Minibinder design against ThiS

The target is the thiamine biosynthesis protein ThiS from Rhodopirellula sp.

Target sequence: MMGSPRAFFSTALDALHMPHLEFTSQLAQHVACPAHQTVTATTLNEALESMFSQFPALRNYVMQADGSLQQHVSIFIDGHMLPHGESLDVAVDDGSQIFVMQALAGG

Starting binder: QRRRRNLTRREFRRLMSRLARKGRRKIKILLRDPNITEEDAVRIIRDFVDELIEETTEDEPGDEWKSDVEQIREFFRWLLRRLFRRLQ

The two are predicted to dock like this:
Amino acid sequence: MMGSPRAFFSTALDALHMPHLEFTSQLAQHVACPAHQTVTATTLNEALESMFSQFPALRNYVMQADGSLQQHVSIFIDGHMLPHGESLDVAVDDGSQIFVMQALAGG
Amino acid sequence: QRRRRNLTRREFRRLMSRLARKGRRKIKILLRDPNITEEDAVRIIRDFVDELIEETTEDEPGDEWKSDVEQIREFFRWLLRRLFRRLQ
Repeated sequence: MMGSPRAFFSTALDALHMPHLEFTSQLAQHVACPAHQTVTATTLNEALESMFSQFPALRNYVMQADGSLQQHVSIFIDGHMLPHGESLDVAVDDGSQIFVMQALAGG
Repeated sequence: QRRRRNLTRREFRRLMSRLARKGRRKIKILLRDPNITEEDAVRIIRDFVDELIEETTEDEPGDEWKSDVEQIREFFRWLLRRLFRRLQ
């Protein structure tokens, strides 16, 4: 029986910051990642890094080498668009909804 | 080519910003109706978004623009379902 108090606290704290990420069907199919997933994170950057560690191809699609978003990628947190060029250290909470999409019309 | 079938990345970002603002406002108003169903709200918001897209772009979308429009629709379905479920 695994009943360590430290394991319980760690699990409970993780449950407090479990934002949900969702990607458009096109993006998810392109990089072969789930269209939606809940991750443990306290910031948007942490949530994205959690996905990138699981699906490395997603990183290059969403991020530039300097750590900023690709110009064709838009991210929304609870329906509010993250302005391009803003820090990704935006706080997220349990129940935060993150939506990631990319423009294909970039001609 | 003089067709405006595909938006630039900057144009797309501006469109999405405008759609997100207007869409959130429309959803908030819609959800004040205690009798609204999720299915009706989705349909109403889809029609609203389609009208805004048509105002912004002219006819006959190219394949990339059609794909971007579908992503916009996925965004609004996601947004509506999120806000609708928060009210439960």

All structures and outcomes here are computed, and no binding has been measured.

Round 1. A20G/L79R is made on the starting binder, the first reference. A20 in helix 1 rests against target F76, and L79 in helix 3 grazes target G79. The pair is predicted to be harmful, and the variant cannot be placed reliably. Glycine may loosen the helix, or arginine may bring charge into a tight spot.

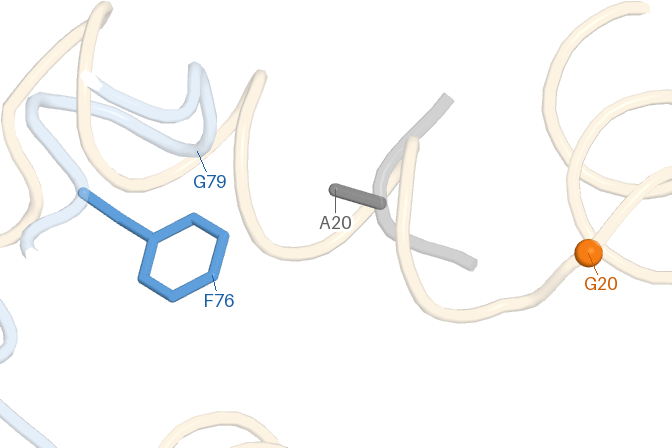
A20G is overlaid on the earlier pose near target F76 and G79, with the old side chain gray, the new one orange and target residues blue. Only one of the repeated predictions is pictured each time, with dashes for its possible hydrogen bonds; the text goes by what most predictions agree on, which may be fewer bonds.

Round 2. F75T/R82Y changes two helix 3 residues. F75 lies against target F76 and F99, while R82 contacts target Q97 and hydrogen-bonds to the backbone of G95. The result is computed to be unfavorable, with no dependable pose. Threonine probably covers the aromatic patch poorly, though R82Y may contribute.

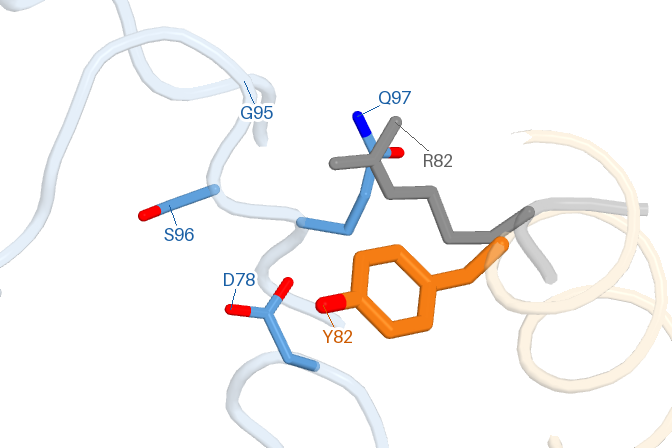
R82Y is overlaid on the earlier pose beside target D78, G95 and Q97.

Round 3. E64F replaces a helix 3 glutamate that sits against target L104 and A105. This edit is predicted to be harmful, and the binding mode becomes uncertain. A rigid ring may fit badly beside the target's C-terminal tail, whose exposed backbone offers polar partners.

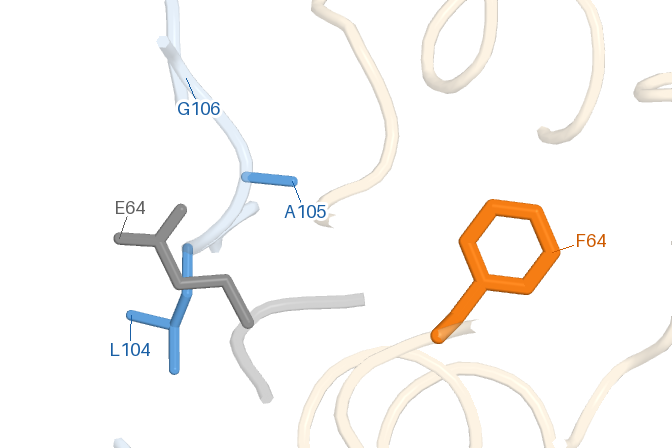
E64F is overlaid on the earlier pose near target L104, A105 and G106.

Round 4. R24Y alters a helix 1 arginine that leans on target G79 and H80 and hydrogen-bonds to the latter. The change is computed to be unfavorable and yields no trustworthy complex. Tyrosine likely cannot reproduce arginine's flexible reach toward this loop.

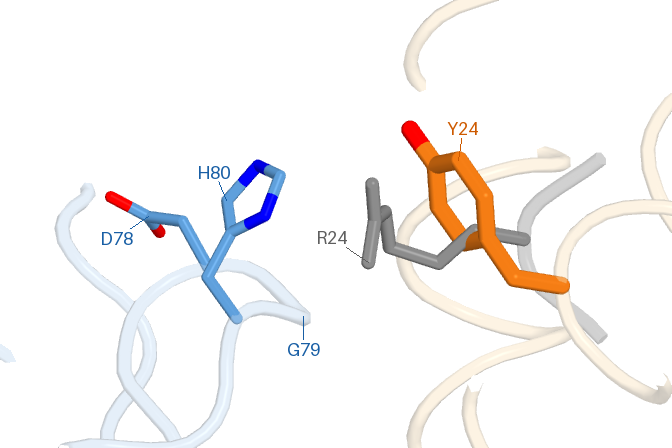
R24Y is shown with target D78, G79 and H80.

Round 5. In S17T/E74I, S17 only brushes target M81, whereas E74 in helix 3 touches target T24 and hydrogen-bonds to both the backbone and side chain of S25. Together the edits are predicted to be harmful, leaving the pose unresolved. Isoleucine cannot make those bonds, so it is the likelier cause.

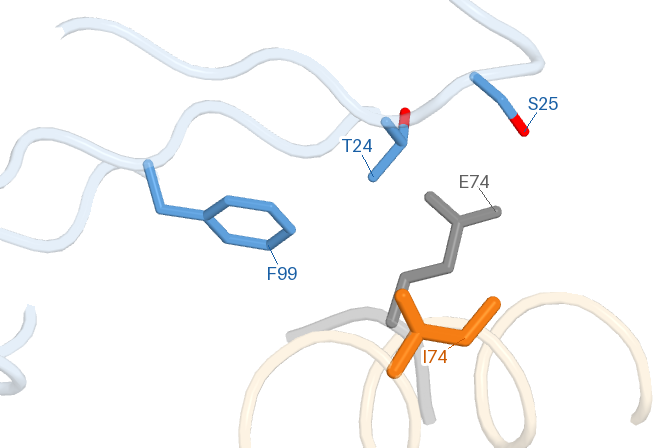
E74I is shown with target T24, S25 and F99.

Round 6. R24K puts lysine in place of the arginine at target G79 and H80. The swap is computed to be unfavorable, and no convincing pose emerges. Positive charge alone seems insufficient, which suggests that the length and broad hydrogen-bonding tip of arginine matter.

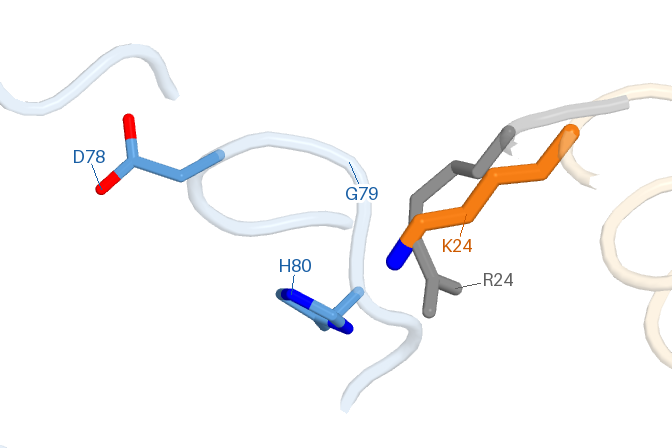
R24K appears beside target D78, G79 and H80.

Round 7. S67D replaces a helix 3 serine that hydrogen-bonds to target Q26. It is predicted to be harmless but brings no clear gain, so the reference stays. D67 lies against target L104 instead, and binder Q71 stops packing against target Q26. The serine's bond appears dispensable here.

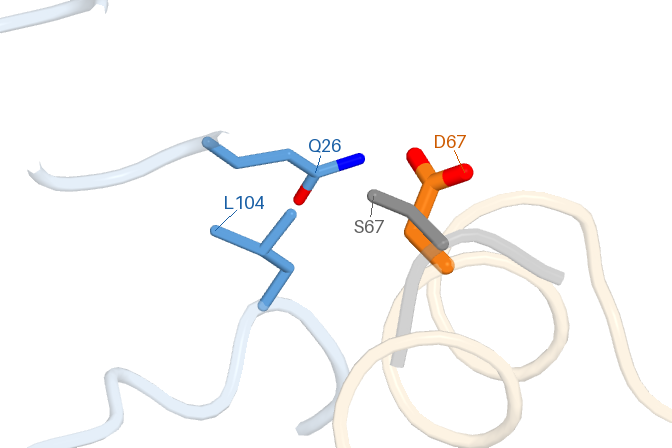
S67D is shown with target Q26 and L104.

Round 8. L7V/E74L edits a loop leucine that skims target A105, G106 and G107, along with the glutamate bonded to target S25. The combination is predicted to be harmful and has no reliable placement. As in round 5, a nonpolar residue at 74 may leave S25 without a partner, although L7V is not tested alone.

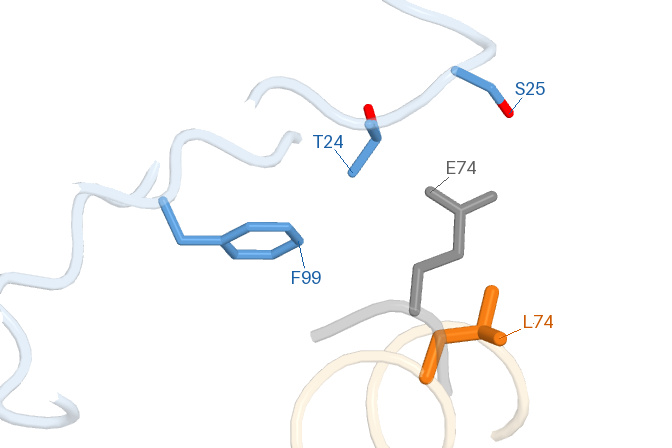
E74L appears near target T24, S25 and F99.

Round 9. S67D/E74F changes the binder's partners for target Q26 and S25, respectively. The outcome is computed to be unfavorable, with the pose in doubt. Since S67D alone makes little difference on this same reference, E74F is probably responsible. Its ring cannot accept the hydrogen bonds that S25 offers.

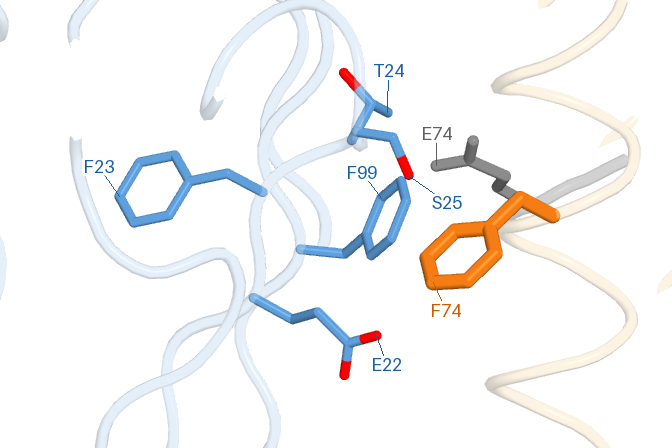
E74F is overlaid on the earlier pose near target E22, T24, S25 and F99.

Round 10. E64N/W78Y involves the glutamate at target L104 and A105 and a helix 3 tryptophan lying across target E22, G79, Q97 and F99. The pair is predicted to be very helpful and becomes the reference. N64 keeps the L104 contact and hydrogen-bonds to the backbone of target A105. Y78 still covers target G79, Q97 and F99 and adds bonds to the backbone of D78, G79 and Q97. Binder D68 loosens its hold on target A103 and L104, and binder R24 its packing on target G79. The new backbone bonds plausibly outweigh these losses, but the credit cannot be divided between the edits.

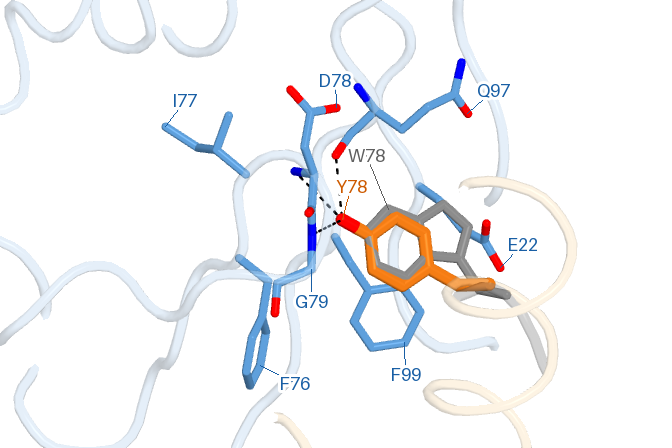
W78Y is shown with target F76, D78, G79, Q97 and F99.

Round 11. R9D reverses the charge of a residue near the start of helix 1 that touches target H72. The edit is computed to be favorable and is carried into the reference. D9 contacts target Q71 as well as H72, and binder R24 packs against target G79 again and hydrogen-bonds to H80. Aspartate may also stabilize the helix's N-terminal end and ease repulsion among the binder's many arginines.

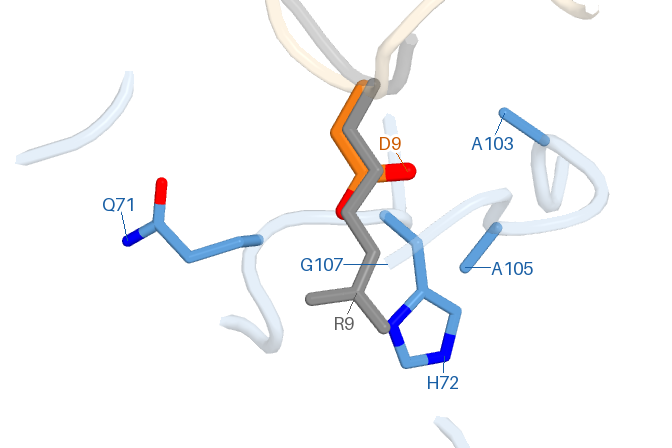
R9D is shown with target Q71, H72, A103 and A105.

Round 12. A20I/Y78F enlarges the alanine beside target F76 and removes the hydroxyl from the tyrosine bonded to the backbone of target D78, G79 and Q97. This is predicted to be very harmful, and no credible pose remains. Phenylalanine's side chain cannot make those bonds, and isoleucine may crowd target F76. Either could explain the drop.

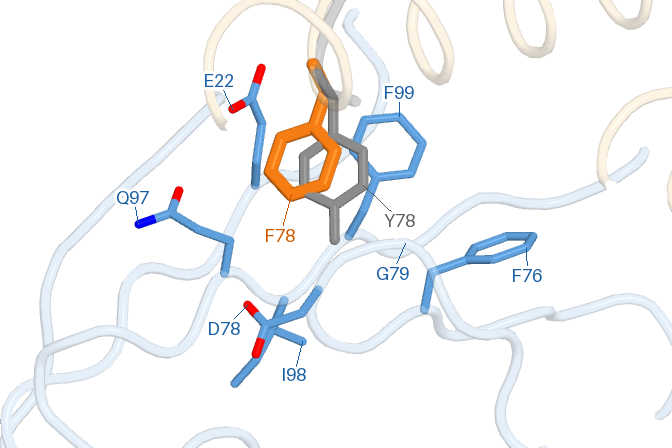
Y78F appears among target F76, D78, G79, Q97 and F99.

Round 13. R24N/E74Q replaces the arginine bonded to target G79 and H80 and the glutamate bonded to target S25. The pair is computed to be strongly unfavorable. N24 keeps the G79 contacts but no longer reaches H80. Q74 still bonds to S25 and adds target Q26, which loses its bond to binder S67. The shorter reach at 24 or the lost charge at 74 may be the cost.

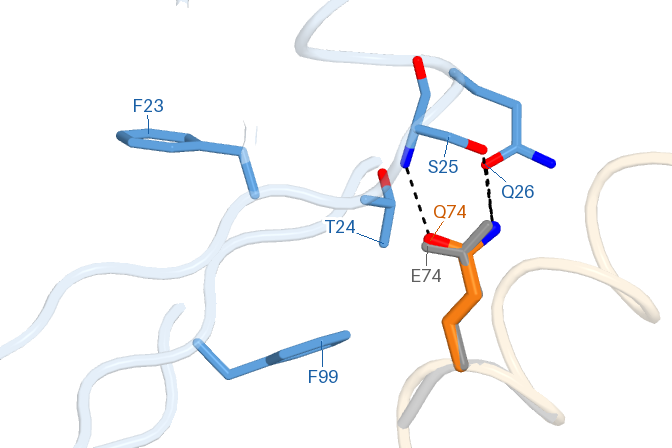
E74Q is shown with target T24, S25, Q26 and F99.

Round 14. F48Y/R82V pairs a helix 2 residue that has no lasting target contact with an arginine that touches target Q97 and forms a salt bridge with target D78. Predicted to be helpful, the pair joins the reference. Y48 stays off the target, and V82 rests against D78 and Q97. Binder R13 gains contact with target M81 and binder Y78 with target F76, while binder R24 gives up its G79 packing and H80 bond. A compact valine may let the helices settle closer, but an effect of Y48 on the fold is also possible.

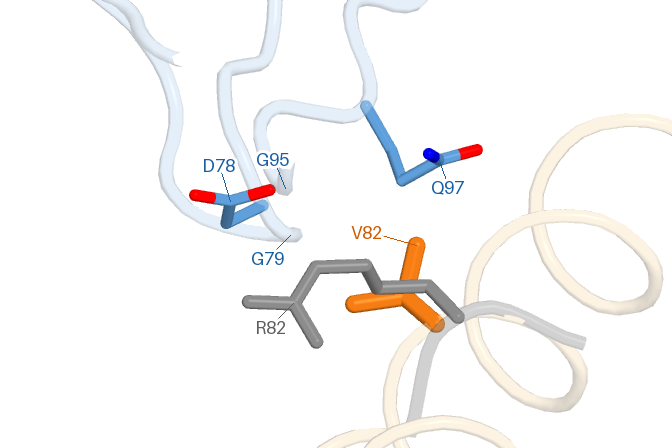
R82V is shown with target D78, G79 and Q97.

Round 15. D9S/A20N edits the aspartate against target Q71 and H72 and the alanine that now just grazes target F76 and G79. The result is predicted to be very harmful. S9 makes no persistent contact, and N20 presses on F76. Binder R13 lets go of target M81, and binder N64 of target L104. Losing the aspartate's contacts or setting an amide against an aromatic ring may unsettle the interface.

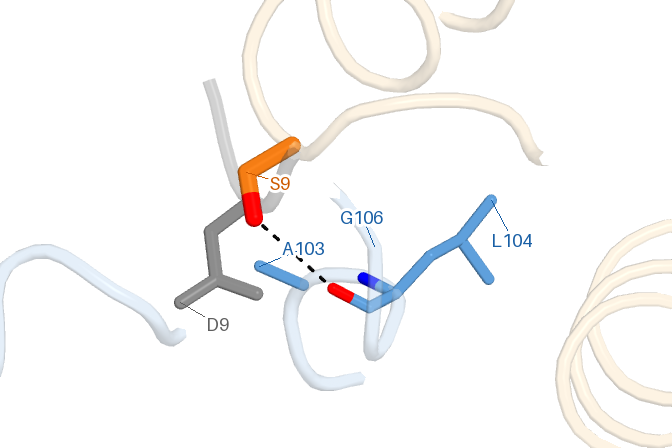
D9S is shown near target A103, L104 and G106, with the old binder overlaid on the new pose.

Round 16. L7I/S67D changes a loop leucine, now without regular target contact, and the serine that bonds to target Q26 and touches L104. The pair is computed to be unfavorable. I7 brushes target A105 and G106, and D67 keeps both of the serine's partners, so the contacts do not explain the decline. Round 7 casts suspicion on L7I, although the reference has since changed.

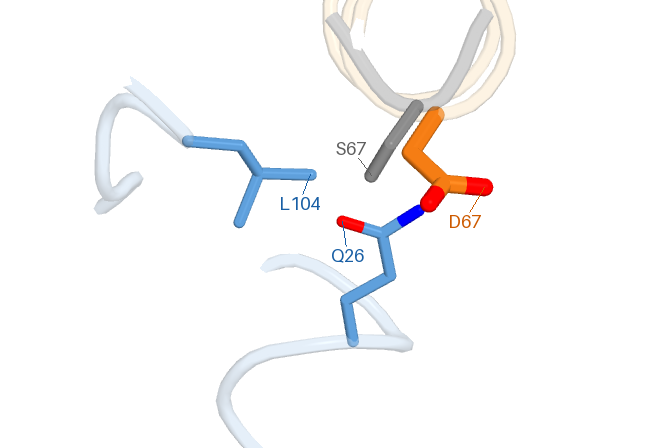
S67D appears between target Q26 and L104.

Round 17. N6P/L7I alters the asparagine against target G106 and the neighboring leucine, which has no stable contact. These edits are predicted to be very harmful. P6 only skims target A105, and I7 stays clear of the target. The contacts of binder R13 with target M81 and binder N64 with target L104 disappear. Proline next to a branched residue may stiffen the loop in an awkward shape.

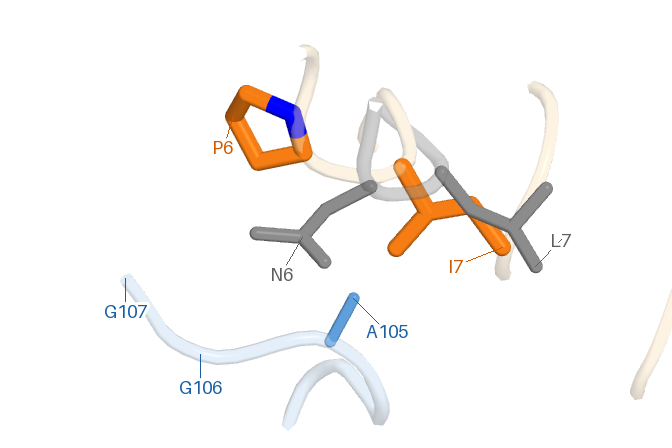
N6P/L7I is shown with target A105, G106 and G107.

Round 18. E74D/R81H shortens the glutamate at target T24 and S25 and replaces a helix 3 arginine salt-bridged to target E22. The outcome is computed to be unfavorable. D74 keeps the S25 bonds but trades T24 for target F99, and H81 merely grazes target Q97. A new salt bridge from binder R86 to target D78 apparently does not compensate for the shorter reach and the lost E22 pairing.

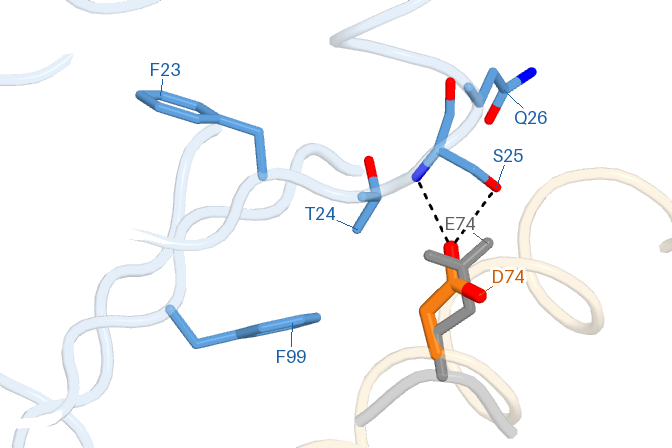
E74D is shown with target T24, S25, Q26 and F99.

Round 19. A20Y/N64D edits the alanine near target F76 and G79 and the asparagine bonded to the backbone of target L104 and A105. The pair is predicted to be very harmful. The binder shifts, bringing Y20 against target L104, leaving D64 without a lasting contact, and pulling binder D9 from target Q71 and H72. Tyrosine may be too large for the original site, and aspartate lacks asparagine's ability to donate side-chain hydrogen bonds.

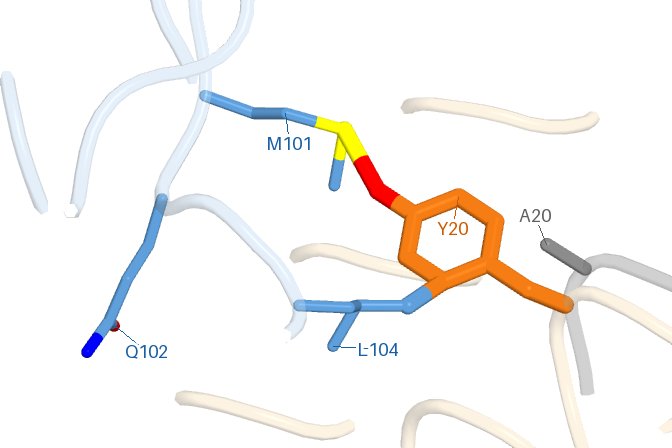
A20Y is shown near target M101, Q102 and L104, with the old binder overlaid on the new pose.

The best design is the round 14 reference, carrying R9D/F48Y/E64N/W78Y/R82V. It has a confidently modelled interface and is predicted to bind far better than the starting binder.

Final binder: QRRRRNLTDREFRRLMSRLARKGRRKIKILLRDPNITEEDAVRIIRDYVDELIEETTEDEPGDNWKSDVEQIREFFRYLLRVLFRRLQ

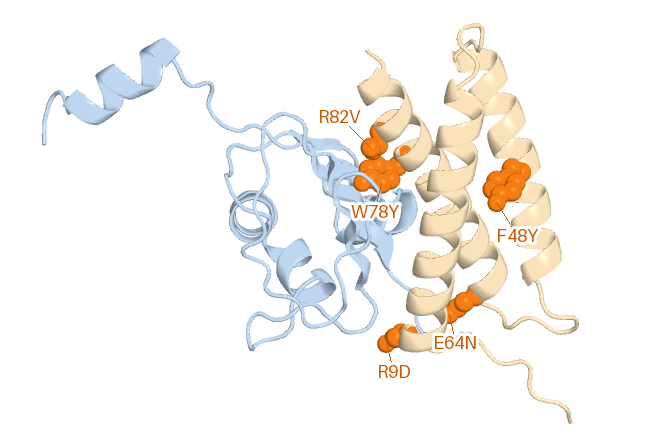
The final complex has the target in pale blue, the binder in pale orange and the side chains that differ from the start as orange spheres.

Against ThiS, the predictions favor a hydrophobic center surrounded by well-placed polar groups. Binder F12, M16 and F75 cover target F76, F99, M101 and A103, though only F75 is varied here. Tyrosine at binder position 78 combines ring packing with bonds to the backbone of target D78, G79 and Q97, and compact V82 fits beside it. Around this center, the favored binder residues are aspartate at 9 by target Q71 and H72, arginine at 24 by G79 and H80, asparagine at 64 by L104 and A105, glutamate at 74 by T24 and S25, and arginine at 81 by E22.

The clearest things to avoid are tyrosine or lysine at binder position 24 and phenylalanine at 64. Nonpolar residues at 74, replacements for A20, loss of the Y78 hydroxyl and edits to the loop at 6 and 7 also fare poorly in the predictions, but each is tested only alongside another edit.